A leucine just short of the C-terminus, set among arginines, lay at the centre of this site on a BON domain-containing protein from the Rhizobium/Agrobacterium group. The binder was a nanobody, numbered sequentially along its chain like the target. All structures and binding effects here came from computational prediction, not from experiment.

Target: MLGFPAFTGHDEPGRQGHSDAATRASVESALHAAADIEAGEITVSISGSYVILEGFVRRRADVERAIEIAEGVVGRGYVRGRLLRR

Starting nanobody: QVQLQESGGGLVQAGGSLRLSCAASGNTDSIYVMGWYRQAPGKEREFVAAIFWDGYTMYADSVKGRFTISRDNAKNTVYLQMNSLKPEDTAVYYCASDNDDYWGQGTQVTVSS

This is the structural model for those sequences.
Amino acid sequence: MLGFPAFTGHDEPGRQGHSDAATRASVESALHAAADIEAGEITVSISGSYVILEGFVRRRADVERAIEIAEGVVGRGYVRGRLLRR
Amino acid sequence: QVQLQESGGGLVQAGGSLRLSCAASGNTDSIYVMGWYRQAPGKEREFVAAIFWDGYTMYADSVKGRFTISRDNAKNTVYLQMNSLKPEDTAVYYCASDNDDYWGQGTQVTVSS
Repeated sequence: MLGFPAFTGHDEPGRQGHSDAATRASVESALHAAADIEAGEITVSISGSYVILEGFVRRRADVERAIEIAEGVVGRGYVRGRLLRR
Repeated sequence: QVQLQESGGGLVQAGGSLRLSCAASGNTDSIYVMGWYRQAPGKEREFVAAIFWDGYTMYADSVKGRFTISRDNAKNTVYLQMNSLKPEDTAVYYCASDNDDYWGQGTQVTVSS
């Protein structure tokens, strides 16, 4: 029996220095796991303290939803959306 | 409510230039993105260029290096400078804001060979 979770570490918004690659991968995973959006034309990148979401979504509501999902990973205020409907 | 008014369309020979303008009026303080789409006869409307509230710009691959989008916040106006025009740029150009919430009526651009 484990006395505590196997992994409890997570990236805090102010500690993105852990690994930009790990942060990007976590956001990409969260976007692709979400059943309510299609994330295939969204590119995730890191710029300073911010996660940048770039590209295209199918519905207008998906812009806000994608930002919300990414903020769930990296924290409120640490995501910049540059998404258009196509 | 936001109203958009395009201007600057016309007839031009291939290799020429045009500058389109889109003036926004109404409740413009919360506009997140403004941009240009175009529709040629018999084709679906396609994205051309956009400028976001933070100044970031995006372009369709077909216009990169030839078209430049810019904004004058004091006039609530977005411009599309179109250089090195080709016959395939012929279309009605529409200004749009906030991901298709508001649209202008369109301005015709015709590029002759």

That leucine, target L84, met binder V33, F47, A50, F52, M58 and N99, while binder aspartates paired with nearby target arginines. Each trial modified the incumbent, the best design so far.

## Trial 1: Y56D and D101Q

Binder Y56, in CDR2, hydrogen-bonded to target E54 and packed against it and R82, while D101, in CDR3, formed a salt bridge with target R60. The double substitution gave weaker computed binding. No reliable pose emerged, but placing an acid beside E54 and neutralizing R60's partner could each have hurt.

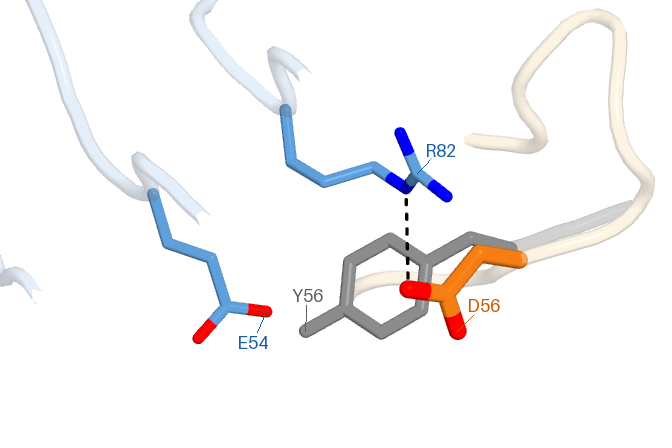
Y56D with target E54 and R82, showing the old side chain in gray, the new in orange and target residues in blue. These views use one predicted model apiece and draw its polar contacts as dashes; the text goes by what most predictions agree on, which may be fewer bonds.

## Trial 2: F52Y and N99W

Binder F52, in CDR2, lay against target R82, L83 and L84, and N99, in CDR3, touched L84. With both substituted, predicted binding went down. The pose was uncertain, though tryptophan may have been too bulky at 99.

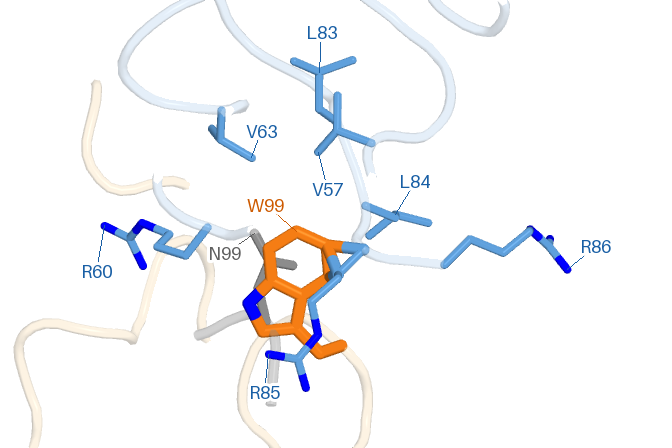
N99W with target V57, R60, V63 and L83 through R86.

## Trial 3: D100Q

Binder D100, in CDR3, made a salt bridge with target R85. The model suggested that D100Q enhanced recognition, and it entered the incumbent. Glutamine hydrogen-bonded to the R85 backbone instead. Its longer, neutral side chain may have gained more there than an exposed ion pair had offered.

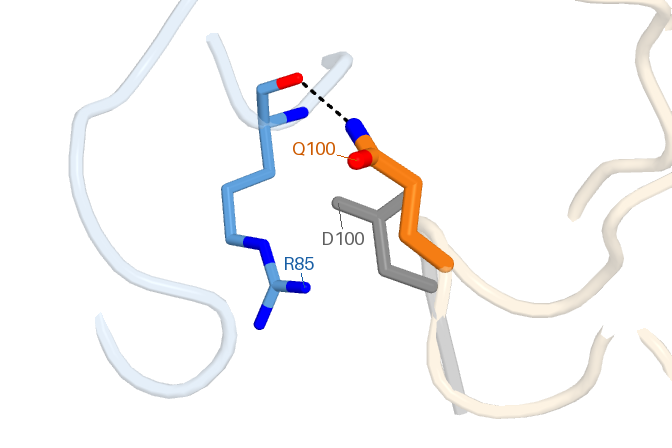
D100Q with target R85.

## Trial 4: F52W and N99I

Binder F52 still covered target R82 to L84, while N99 now hydrogen-bonded to the L83 and R85 backbone and packed against L84 and R85. The variant's predicted affinity increased, and both substitutions were kept. W52 rested on R82 and L84. I99 gave up the hydrogen bonds but packed against L84, R85 and the helix residues R60 and V63. Filling that space with a hydrophobe plausibly helped, although neither substitution was tested alone.

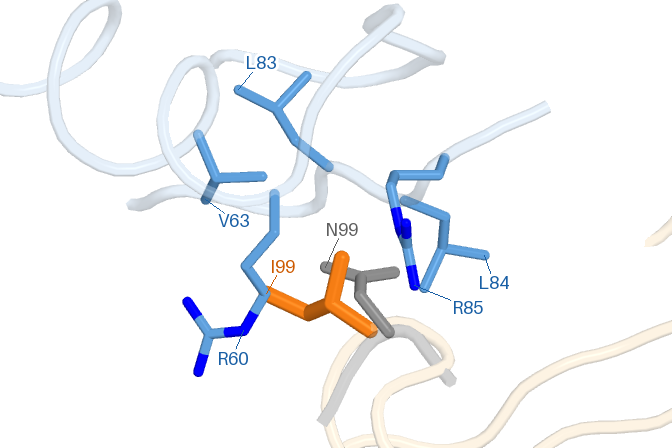
N99I with target R60, V63, L83, L84 and R85.

## Trial 5: Y32D and D54N

Binder Y32, in CDR1, hydrogen-bonded to the backbone of target G81, and binder D54, in CDR2, paired with R82. Under these substitutions, the modelled interface became far weaker. Neither new residue held a steady contact. Losing the charge opposite R82 was a likely contributor, and a new salt bridge from binder D101 to R85 did not compensate.

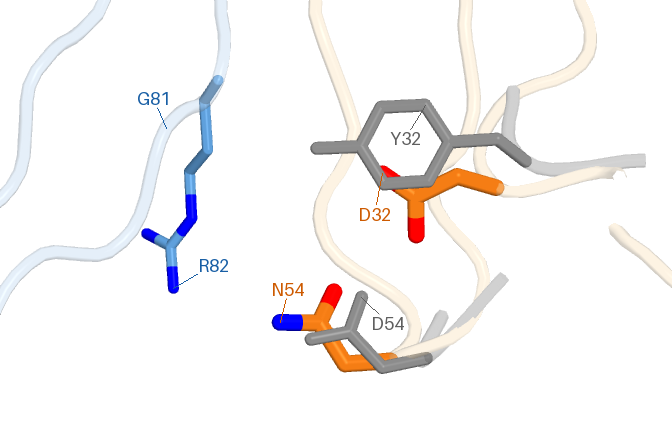
D54N and Y32D with target G81 and R82.

## Trial 6: D54E

This substitution lengthened the binder's acidic partner for target R82 by a methylene. Computed binding was weaker. The glutamate lost the salt bridge and only grazed target R80, while binder Y56 stopped packing against target E54. Charge alone was apparently insufficient without aspartate's shorter reach.

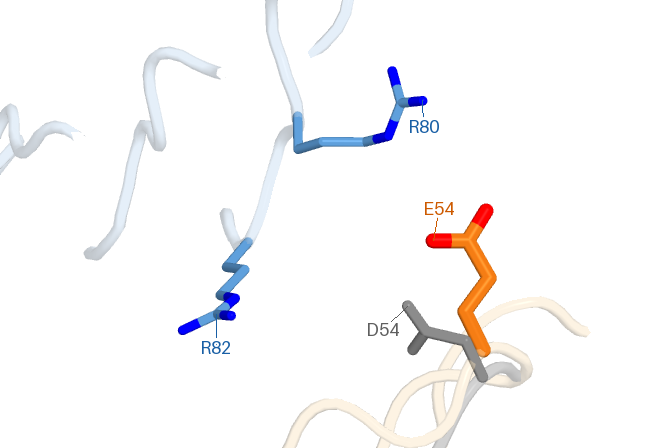
D54E with target R80 and R82.

## Trial 7: I99V and D101P

Binder I99 packed among target R60, V63, L84 and R85, and D101 paired with R60. When both were replaced, predicted binding fell steeply. Neither replacement engaged the target consistently, and binder Q100 lost R85 too. Proline may have distorted CDR3, though valine's smaller size could also have mattered.

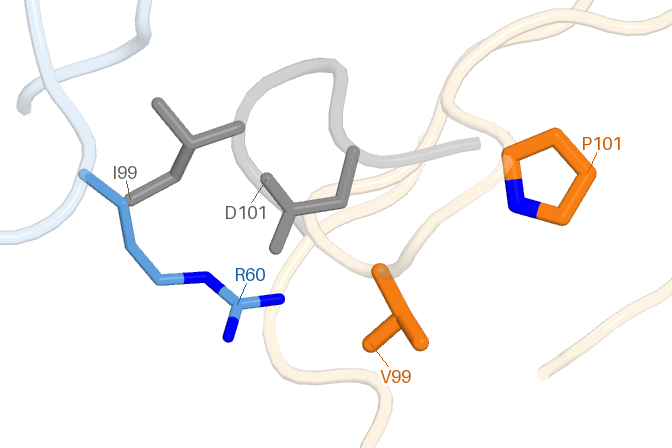
I99V and D101P with target R60, the old binder laid onto the new pose.

## Trial 8: D54S and I99A

These substitutions removed the binder's acid facing target R82 and trimmed the side chain between target V63 and L84. The model indicated severely hindered recognition. It found no trustworthy pose, perhaps because separate anchors were weakened at once.

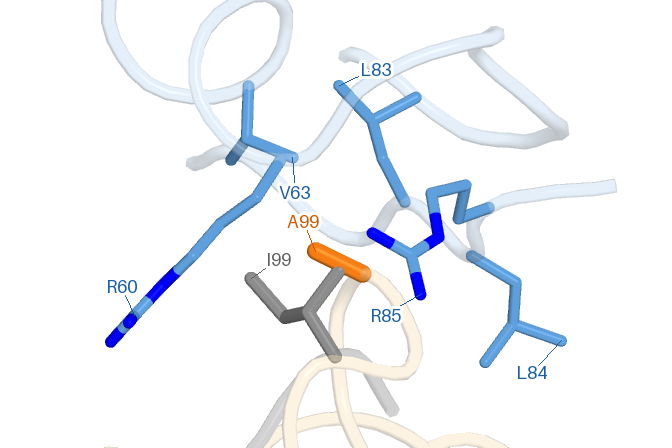
I99A with target R60, V63, L83, L84 and R85.

## Trial 9: Y32G and W52F

Binder Y32 bonded to the target G81 backbone, and W52 lay over R82 and L84. The variant's predicted affinity decreased. Glycine made no lasting contact, while phenylalanine kept both partners. A looser CDR1 or a smaller ring could have been responsible.

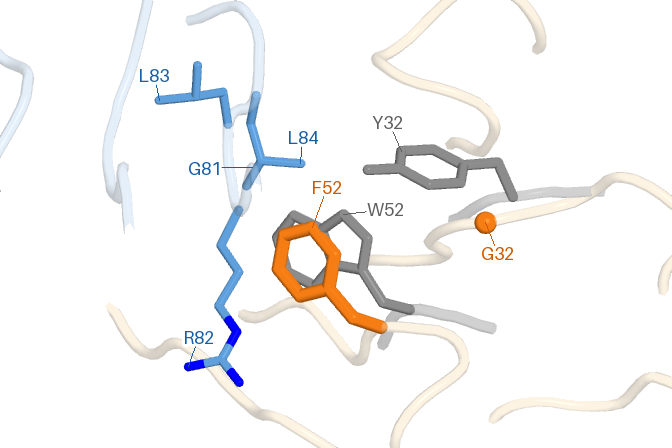
W52F and Y32G with target G81 through L84.

## Trial 10: W52G and D98M

Binder W52 covered target R82 and L84, whereas D98, in CDR3, only brushed R60. Under this pair, the computed interface became much weaker. The model could not place the binder confidently. Removing the whole ring seemed the likelier cause, given how little D98 had touched.

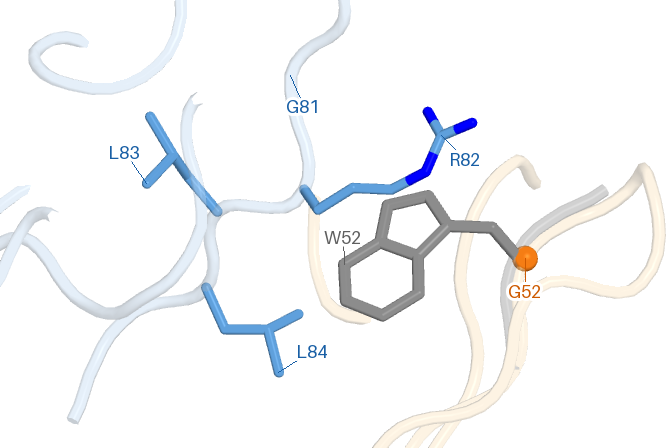
W52G with target G81 through L84, the variant laid onto the earlier design's pose.

## Trial 11: Y56E and M58W

Binder Y56 contacted target E54 and R82, and nearby M58 packed against target E54, F56 and L84. The calculation gave far weaker binding. With no dependable pose, I could only suspect repulsion from E54, as in trial 1, or crowding by the tryptophan.

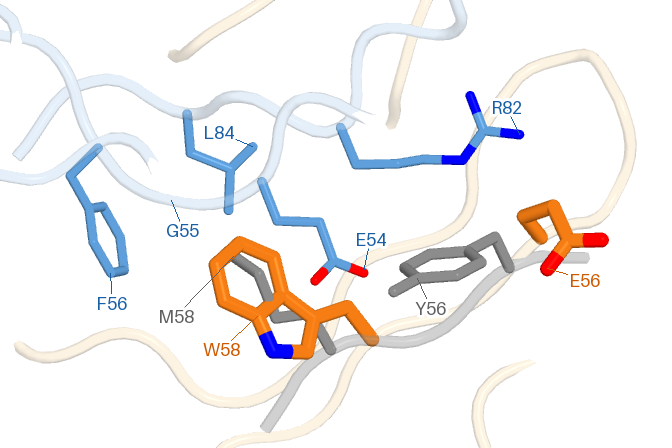
M58W and Y56E with target E54, G55, F56, R82 and L84.

## Trial 12: W52I and G55D

Binder W52 rested on target R82 and L84, while G55, also in CDR2, had no stable contact. With these substitutions, expected binding dropped sharply. Isoleucine scarcely reached L84, and D55 found no partner. A branched hydrophobe probably could not replace a flat ring, though losing glycine may also have strained the loop.

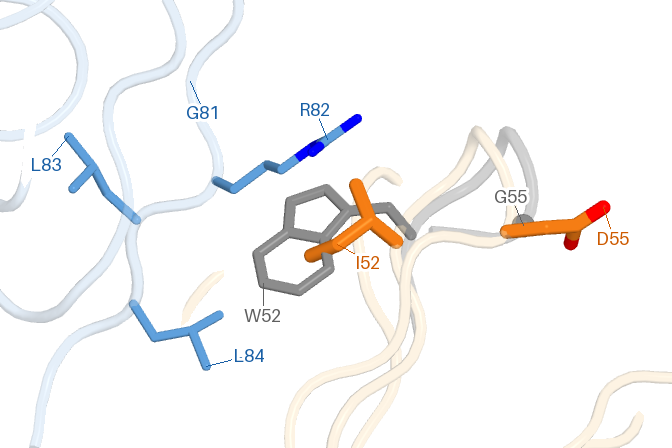
W52I and G55D with target G81 through L84.

## Trial 13: W52F and I99D

Binder W52 and I99 both touched target L84, with W52 also meeting R82 and I99 reaching R60, V63 and R85. The model suggested greatly impaired recognition. The pose shifted, although F52 retained its partners. D99 touched L84 and R85 and bonded to the R85 backbone, but lost R60 and V63. Despite the surrounding arginines, this spot seemed to prefer a hydrophobe.

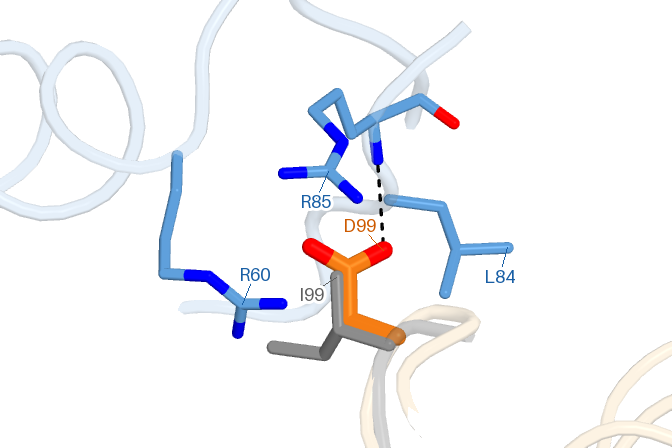
I99D with target R60, L84 and R85, the old binder laid onto the new pose.

## Trial 14: V33L and W52F

Binder V33, in CDR1, packed against target L84 alongside W52, which also met R82. The variant's predicted affinity decreased greatly. Both replacements kept the same partners, so the contacts did not explain it. Leucine may have fitted poorly, but W52F could have contributed, having also lost in both earlier pairings.

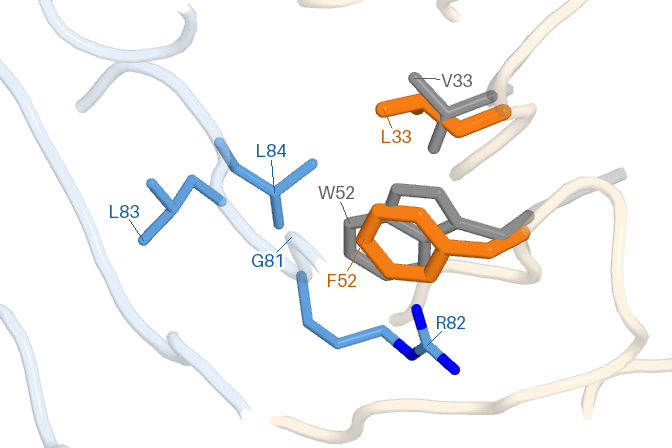
W52F and V33L with target G81 through L84.

## Trial 15: Y32F and M58Y

Binder Y32 bonded to the target G81 backbone, and M58 touched target E54, F56 and L84. Under these substitutions, the modelled interface was about as strong as before, and the incumbent stayed. F32 lost the hydrogen bond, and Y58 kept E54 and F56 but not L84. Both lost contacts appeared dispensable, unless other effects offset them.

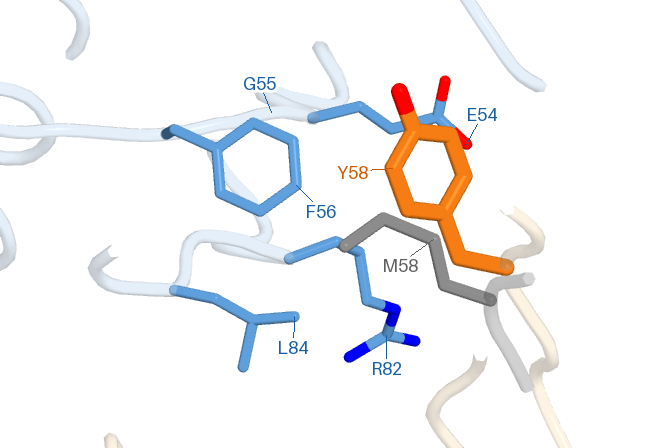
M58Y with target E54, G55, F56, R82 and L84.

## Trial 16: D29F and D98N

Binder D29, in CDR1, had no persistent contact, and D98 just grazed target R60. Computed binding was tighter, and both substitutions were retained. F29 made no steady contact either, and N98 only skimmed L84. Direct contacts could not account for the gain, which may have reflected altered loop conformation.

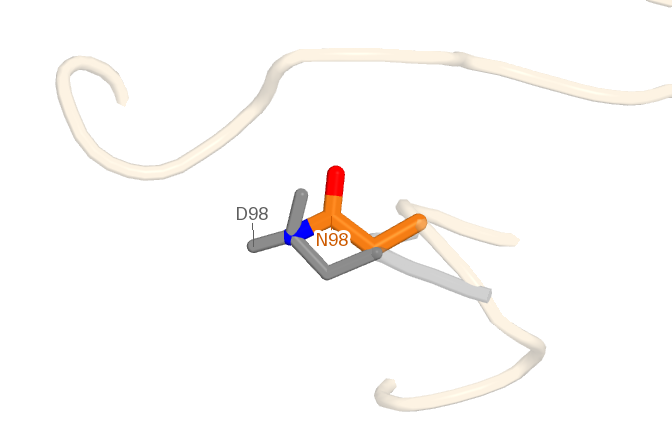
D98N, with no target residue close enough to be drawn.

## The best design

The trial 16 variant, carrying D29F, F52W, D98N, N99I and D100Q, was the best overall. Its predicted binding far exceeded the starting design's, although the modelled interface was only moderately confident.

Final nanobody: QVQLQESGGGLVQAGGSLRLSCAASGNTFSIYVMGWYRQAPGKEREFVAAIWWDGYTMYADSVKGRFTISRDNAKNTVYLQMNSLKPEDTAVYYCASNIQDYWGQGTQVTVSS

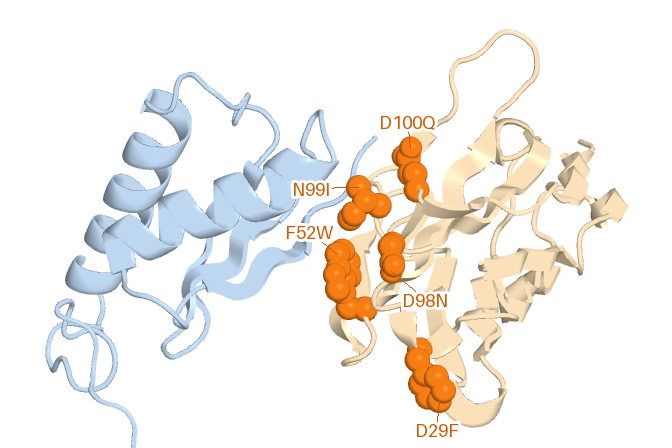
The final complex, with the target pale blue, the binder pale orange and side chains differing from the start as orange spheres.

## What this target wanted

The predictions favored a hydrophobic collar around target L84, built from binder V33, F47, W52, M58 and I99. The best design used a broad aromatic at 52, spanning R82 and L84, and isoleucine at 99, reaching V63. Around these, aspartates at 54 and 101 paired with target R82 and R60, Y56 bonded to target E54, and neutral Q100 engaged the backbone of R85 and R86.

The models argued against even glutamate at 54. Paired substitutions gave less certain warnings against acids at 56 or 99, smaller side chains at 52, small or very bulky ones at 99, leucine at 33 and proline at 101. Acids seemed useful only where they met an arginine with suitable geometry.